The target is an ABM domain-containing protein from the Terrabacteria group.

Target sequence: MIVVRRTYVPNPGTGGSLLALVRQASEEMASAGFGKPRILRTAFGDHGTLITEQPWDSLADYDASRERVRATSAITQVFEQIYPLLAATHNTEVLIEVE

Starting nanobody (VHH) binder, numbered sequentially along the chain: EVQLVESGGGLVQAGGSLRLFCAASGFSVSFAGMAWLRQAPGKRREWVADIDDDYYTFYADSVKDRFTISRDNAKNTVSLQMNSLKPEDTAIYFCARKGKPVPIAERDNDPYYDYWGQGTQVTVSS

Nothing here has been measured; all structures and outcomes are computed predictions.

## Variant 1: position 31

The mutation is phenylalanine 31 to proline, in the binder's CDR1, where the ring rests against target Leu59, Tyr62 and Asp63. If the binder takes on this change, its engagement with the target will likely be preserved, and the starting design remains the incumbent. Pro31 touches target Val94 in place of those helical residues, which suggests that the ring's contacts are dispensable.

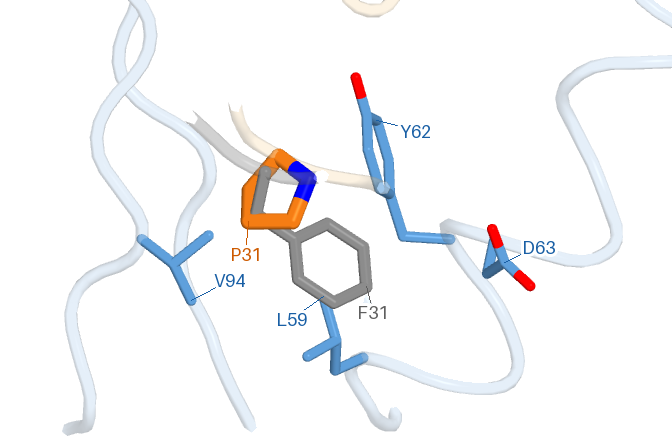
Phenylalanine 31 to proline, with the old side chain gray, the new one orange and target Leu59, Tyr62, Asp63 and Val94 blue. In every panel, a dashed line is a polar contact in that particular model; only those that persist from model to model count as bonds in the text.

## Variant 2: position 54

Aspartate 54 to glutamate lengthens a CDR2 side chain that forms salt bridges with target Arg6 and Arg66. Its predicted binding is judged equivalent to that of the incumbent, which stays. Glu54 pairs with Arg6 alone, so the bridge to Arg66 does not appear essential.

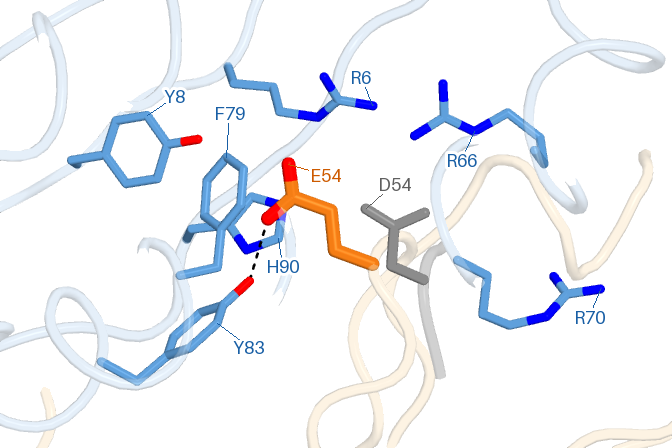
Aspartate 54 to glutamate, near target Arg6, Arg66 and Tyr83.

## Variant 3: positions 52, 55 and 101

This variant combines aspartate 52 to asparagine and tyrosine 55 to glycine in CDR2 with proline 101 to phenylalanine in CDR3. Asp52 touches and hydrogen-bonds to target His90, Tyr55 leans on target Arg70, and Pro101 sits against target Thr7 and Asn91. The modelled grip is tighter than before, and the variant becomes the incumbent.

Asn52 keeps the His90 contact without the hydrogen bond, Gly55 only grazes Arg70, and Phe101 extends its reach to target Val9. Binder Lys100 and Val102 gain contacts with target Asn91 and Thr89, respectively, while binder Asp54 trades its salt bridges for a hydrogen bond to target Tyr83. The broader nonpolar surface of Phe101 may help, but no mutation can be credited alone.

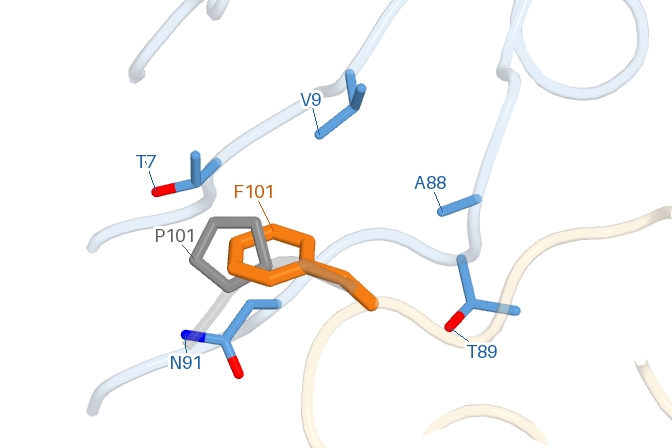
Proline 101 to phenylalanine, beside target Thr7, Val9 and Asn91.

## Variant 4: position 56

Tyrosine 56 to arginine replaces a CDR2 ring that lies against Thr76, Phe79 and Tyr83 on a target helix. With this mutation, engagement will likely be severely impaired, so the incumbent stands. The prediction gives no reliable bound arrangement. A flexible, charged side chain is probably a poor match for this largely aromatic patch.

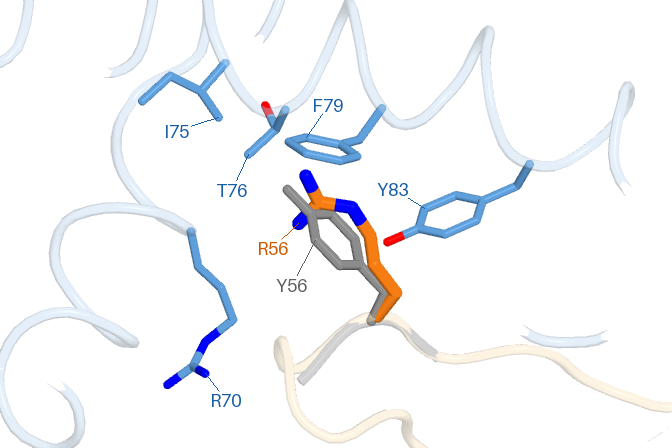
Tyrosine 56 to arginine, with target Thr76, Phe79 and Tyr83.

## Variant 5: position 52

Asparagine 52 to arginine alters the CDR2 residue resting on target His90. Set against the incumbent, its computed binding is far worse, and it is dropped. The binder can no longer be placed with confidence. Arginine may be too long here, and it adds positive charge to a loop that faces target arginines.

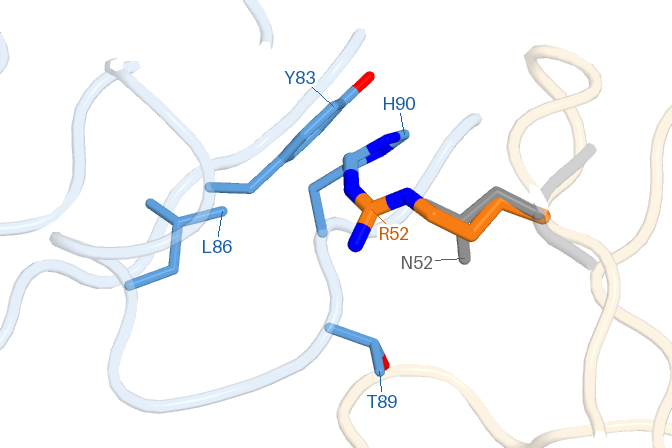
Asparagine 52 to arginine, near target Tyr83, Thr89 and His90.

## Variant 6: positions 53, 102 and 104

The binder receives aspartate 53 to histidine, valine 102 to serine and isoleucine 104 to leucine. Asp53 hydrogen-bonds to target His90 and Thr92. In CDR3, Val102 lies on target Thr89 and Ile104 on target Ala87 and Ala88, each also held by backbone hydrogen bonding. The predicted grip is far looser than before, and none of the mutations is kept. No dependable complex emerges, so there are no new contacts to show how the loss is shared among them.

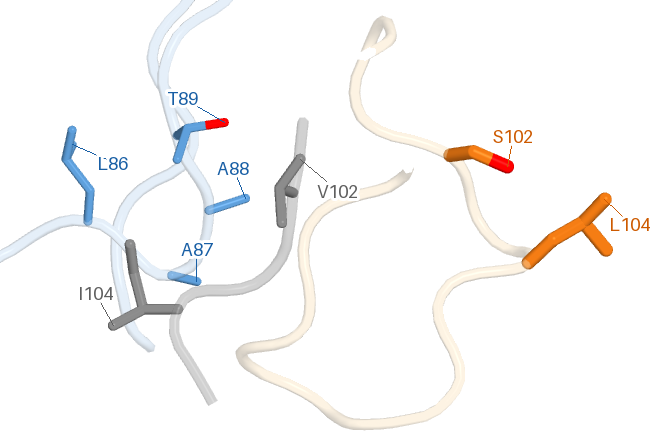
Isoleucine 104 to leucine and valine 102 to serine, laid onto the earlier design's pose beside target Ala87, Ala88 and Thr89.

## Variant 7: position 55

Glycine 55 to alanine adds a methyl group where CDR2 just brushes target Arg70. Once the binder carries it, engagement is expected to be greatly enhanced, making this the new incumbent.

Ala55 still makes little contact with Arg70, but its neighbours change partners. Binder Asp54 regains its salt bridges with target Arg6 and Arg66, and binder Asn52 takes over from it in hydrogen-bonding to target Tyr83. Alanine allows fewer backbone conformations than glycine, so it may steady the loop in a shape that suits these interactions.

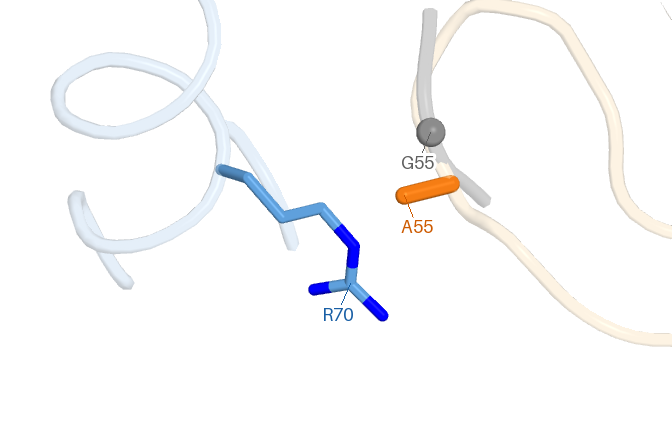
Glycine 55 to alanine, next to target Arg70.

## Variant 8: position 104

Isoleucine 104 to valine trims the CDR3 residue that covers target Ala87 and Ala88 and pairs with the Ala87 backbone. Compared with the incumbent, it is predicted to bind worse, so isoleucine stays. Val104 keeps the same contacts, which leaves the result unexplained, although the shorter side chain may bury less nonpolar surface.

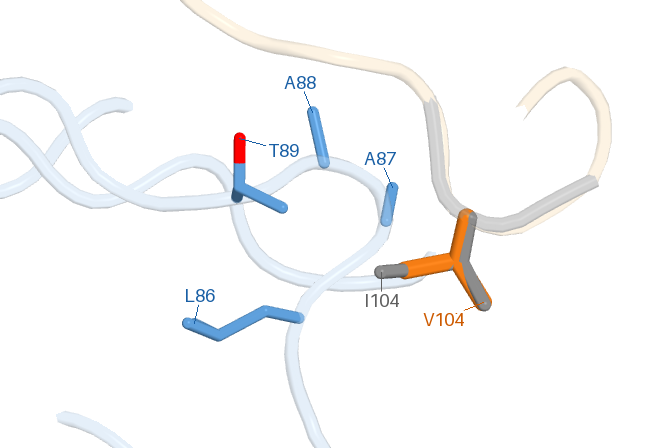
Isoleucine 104 to valine, against target Ala87 and Ala88.

## Variant 9: position 53

Aspartate 53 to histidine now comes alone. In the incumbent, Asp53 forms a salt bridge with target Arg6 and hydrogen bonds with target His90 and Thr92. The computed grip is much looser, and the mutation is discarded. No convincing placement of the binder results. Histidine is bulkier and mostly neutral, and presumably cannot stand in for a small carboxylate among these polar partners.

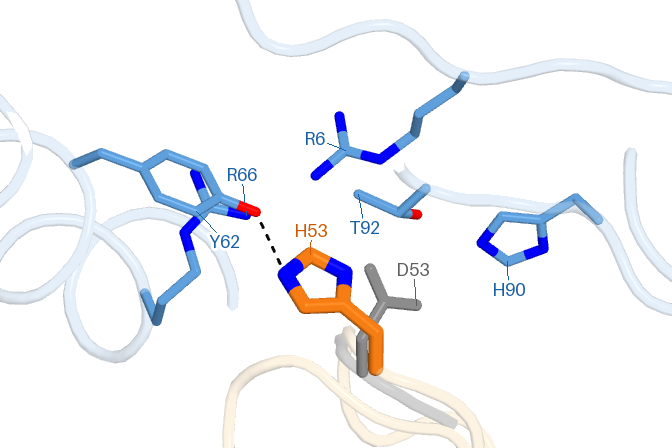
Aspartate 53 to histidine, among target Arg6, His90 and Thr92.

## Variant 10: position 101

Phenylalanine 101 to isoleucine removes the CDR3 ring spanning target Thr7, Val9 and Asn91. If the binder adopts it, engagement will likely be greatly weakened, and the incumbent is retained. Ile101 reaches only Asn91. Hydrophobicity alone seems insufficient: covering this surface probably takes the length and flat face of the ring.

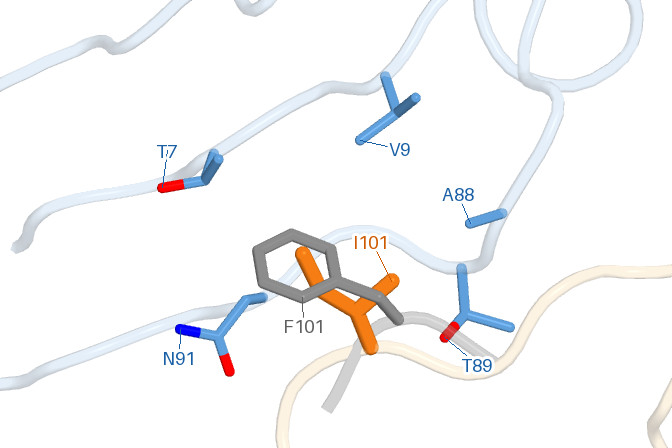
Phenylalanine 101 to isoleucine, with target Thr7, Val9 and Asn91.

## Variant 11: position 58

Phenylalanine 58 to methionine changes a CDR2 residue that sits against target Tyr83. Its modelled binding is judged far worse than the incumbent's, and phenylalanine stays. Met58 has no lasting contact with the target, and binder Asn52 loses its hydrogen bond to Tyr83. The rigid ring may both supply aromatic packing and help keep that bond aligned.

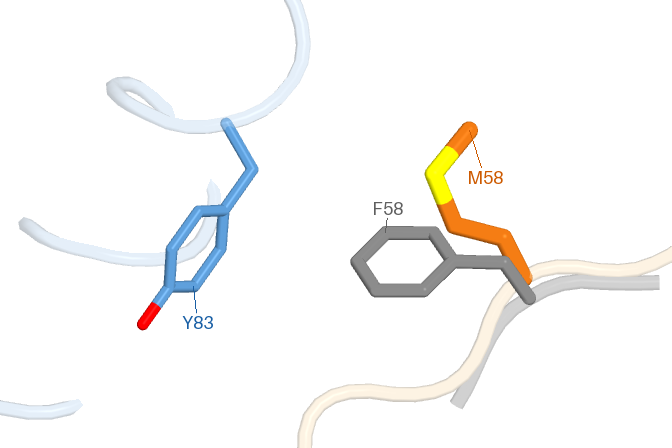
Phenylalanine 58 to methionine, beside target Tyr83.

## Variant 12: position 98

Lysine 98 to glutamine neutralizes a CDR3 residue in marginal contact with target Thr89. The predicted grip is tighter than before, and this variant takes over as incumbent. Gln98 touches Thr89 just as lightly, so the contacts do not explain the gain. One possibility is that a neutral amide costs less to shield from water than a charged amine.

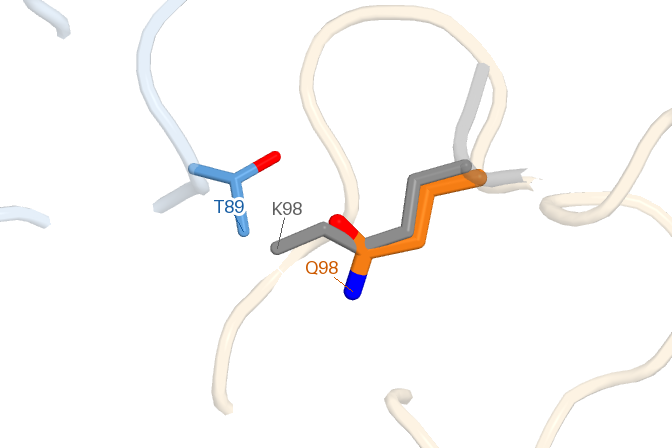
Lysine 98 to glutamine, near target Thr89.

## Variant 13: positions 56, 58 and 103

The binder mutations are tyrosine 56 to arginine, phenylalanine 58 to tryptophan and proline 103 to tryptophan. Tyr56 now contacts target Arg70, Thr76, Phe79, Glu80 and Tyr83; Phe58 also meets Tyr83; and Pro103 skims target Ala87 and Ala88. With these changes, engagement is expected to be badly impaired, and the incumbent holds. The bound arrangement is uncertain. Arg56 alone has a similar effect in variant 4 and could be enough here, so the tryptophans cannot be judged separately.

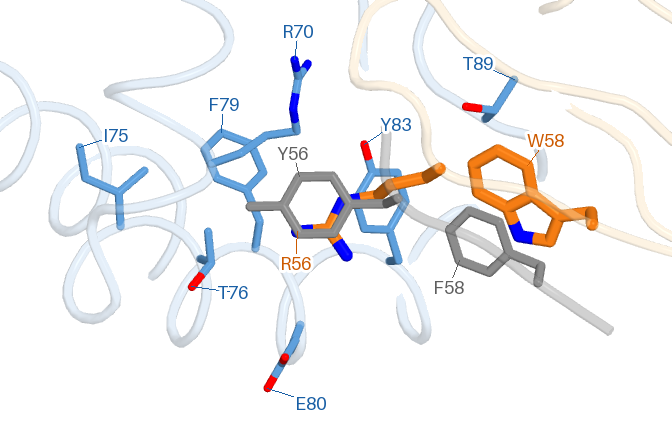
Tyrosine 56 to arginine and phenylalanine 58 to tryptophan, with target Arg70, Thr76, Phe79, Glu80 and Tyr83.

## Variant 14: position 54

Aspartate 54 to glutamine removes the binder charge that pairs with target Arg6 and Arg66. Weighed against the incumbent, its predicted binding is equivalent, and it is not carried forward. Gln54 lies against Arg6 and hydrogen-bonds to it and to target Tyr83, while binder Asp53 settles against target Thr92. These contacts plausibly offset the lost salt bridges.

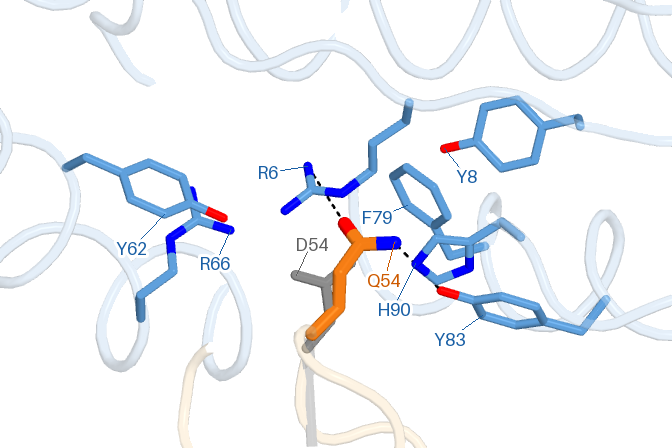
Aspartate 54 to glutamine, among target Arg6, Arg66 and Tyr83.

## Variant 15: position 30

Serine 30 to glycine strips the side chain from a CDR1 residue whose backbone hydrogen-bonds to target Arg66. The modelled grip is neither tighter nor looser, leaving the incumbent in place. Gly30 makes no consistent contact with the target, which suggests that the hydrogen bond contributes little.

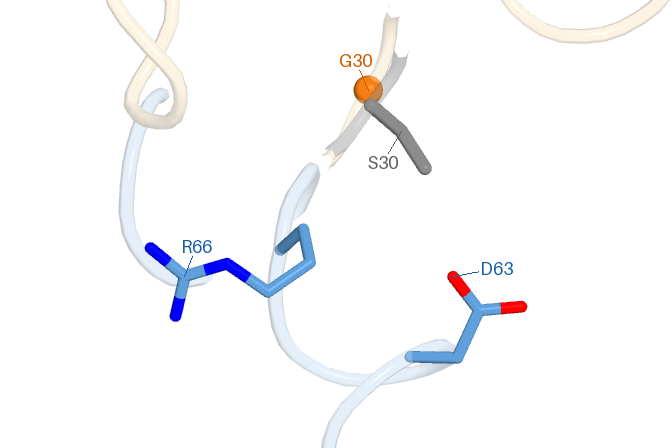
Serine 30 to glycine, near target Asp63 and Arg66.

## Variant 16: positions 54, 56 and 102

This variant joins aspartate 54 to glutamate, tyrosine 56 to glutamine and valine 102 to glutamine. In the incumbent, Asp54 bridges target Arg6 and Arg66, Tyr56 covers the target's helical patch around Phe79, and Val102 rests on target Thr89. Together the mutations will likely impair engagement severely, and all are set aside.

Glu54 keeps the Arg6 bridge, loses Arg66 and adds target Tyr8, Phe79 and Tyr83. Gln56 loses target Arg70 and Glu80, and Gln102 keeps its backbone bonds to Thr89 but not the packing. New contacts from binder Ser30, Phe31 and Asp53 do not compensate. Since Glu54 is tolerated in variant 2, albeit in an earlier background, the glutamines are the likelier cause.

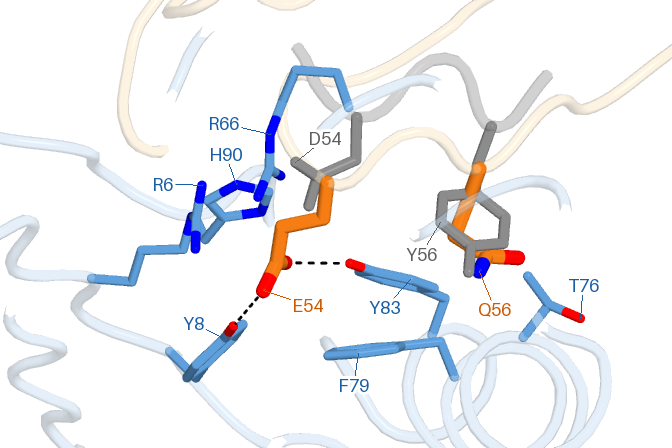
Aspartate 54 to glutamate and tyrosine 56 to glutamine, with target Arg6, Tyr8, Phe79 and Tyr83.

## Variant 17: position 30

Serine 30 to leucine puts a larger, nonpolar side chain where the CDR1 backbone bonds to target Arg66. Its computed binding is judged level with the incumbent's, so serine stays. Leu30 lies against target Asp63 and Arg66 without the hydrogen bond. With glycine and leucine both tolerated, this position appears permissive.

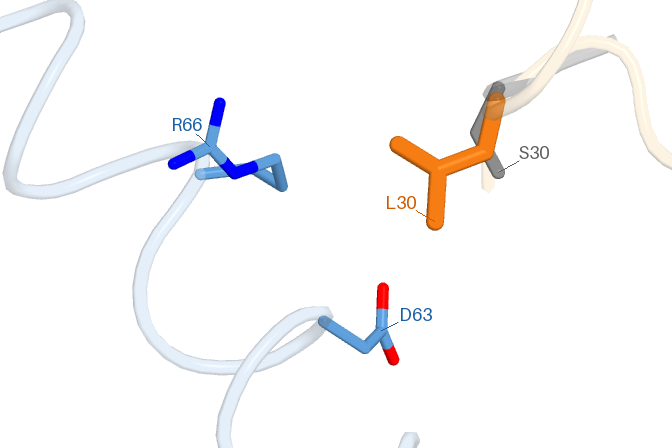
Serine 30 to leucine, beside target Asp63 and Arg66.

## Variant 18: position 53

Aspartate 53 to alanine truncates a CDR2 residue that hydrogen-bonds to target His90 and Thr92 and, through its backbone, to target Arg66. The expected grip is far looser than before, and the incumbent remains. Ala53 merely touches Thr92, although binder Asp54 picks up a bond to His90 and binder Phe31 reaches target Val94. As both alanine and histidine fare poorly, the carboxylate's polar interactions probably matter more than size alone.

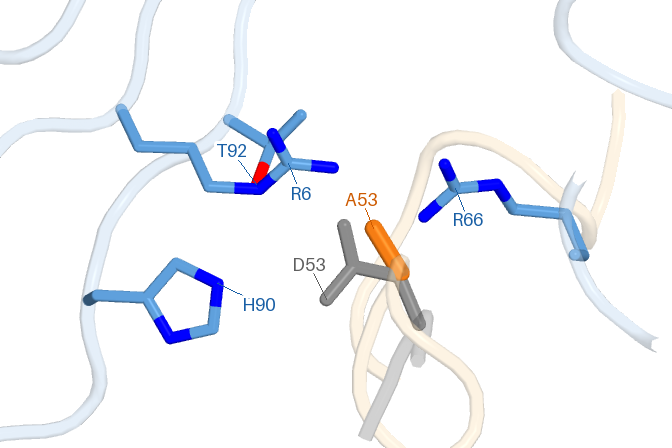
Aspartate 53 to alanine, with target Arg6, Arg66, His90 and Thr92.

## Variant 19: position 52

Asparagine 52 to tyrosine enlarges the binder residue that hydrogen-bonds to target Tyr83 and touches target His90. Should the binder take this on, its engagement is predicted to be greatly reduced, so asparagine is kept. Tyr52 contacts target Tyr83, Thr89 and His90, but the bond to Tyr83 passes to binder Asp54, and binder Tyr56 loses target Arg70. As with arginine here, the bulk may disturb the fit of CDR2.

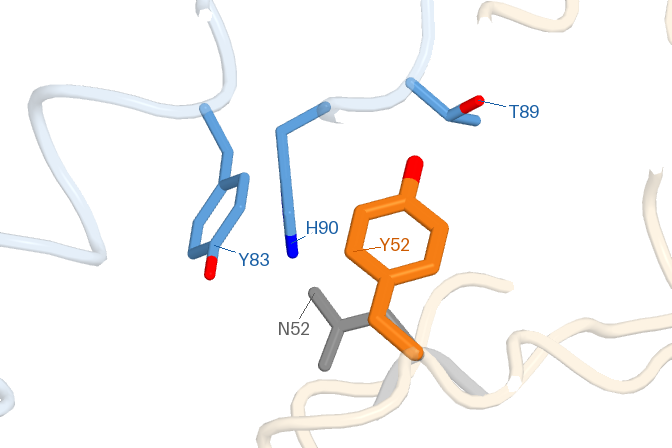
Asparagine 52 to tyrosine, against target Tyr83, Thr89 and His90.

## The final design

The best design overall is variant 12, which has a confidently modelled interface and is predicted to bind far better than the start. Its net mutations are aspartate 52 to asparagine, tyrosine 55 to alanine, lysine 98 to glutamine and proline 101 to phenylalanine.

Final sequence: EVQLVESGGGLVQAGGSLRLFCAASGFSVSFAGMAWLRQAPGKRREWVADINDDAYTFYADSVKDRFTISRDNAKNTVSLQMNSLKPEDTAIYFCARQGKFVPIAERDNDPYYDYWGQGTQVTVSS

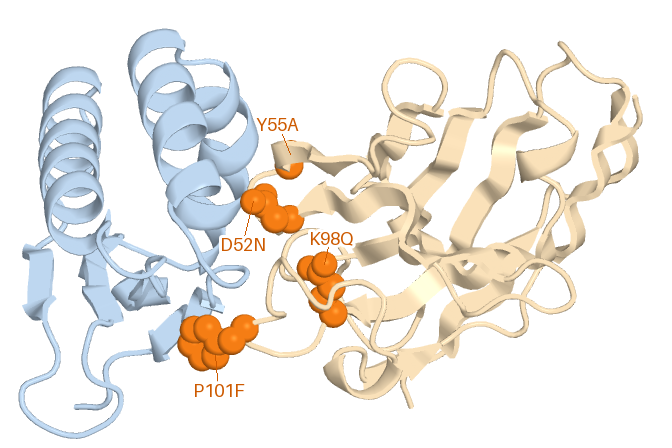
The final complex, with the target pale blue, the binder pale orange and the side chains that differ from the start as orange spheres.

## What this target wants from a binder

The predictions favor an interface carried by CDR2 and CDR3. In CDR2, they favor aspartate at 53 to hydrogen-bond with target His90 and Thr92, a compact polar residue such as asparagine at 52, and alanine over glycine at 55. Aromatic rings at binder positions 56 and 58 suit the target helix bearing Phe79 and Tyr83.

In CDR3, they favor phenylalanine at 101 across target Thr7, Val9 and Asn91, and glutamine over lysine at 98. Binder Val102 and Ile104 combine backbone hydrogen bonds with nonpolar packing along the target loop from Ala87 to Thr89, although Val102 is never varied alone.

Binder positions 30 and 31 tolerate the mutations tried, and 54 accepts glutamate or glutamine, each still engaging target Arg6. The changes to avoid, on these predictions, are adding bulk at 52, replacing the aspartate at 53, shortening the isoleucine at 104, and giving up the rings at 56, 58 or 101.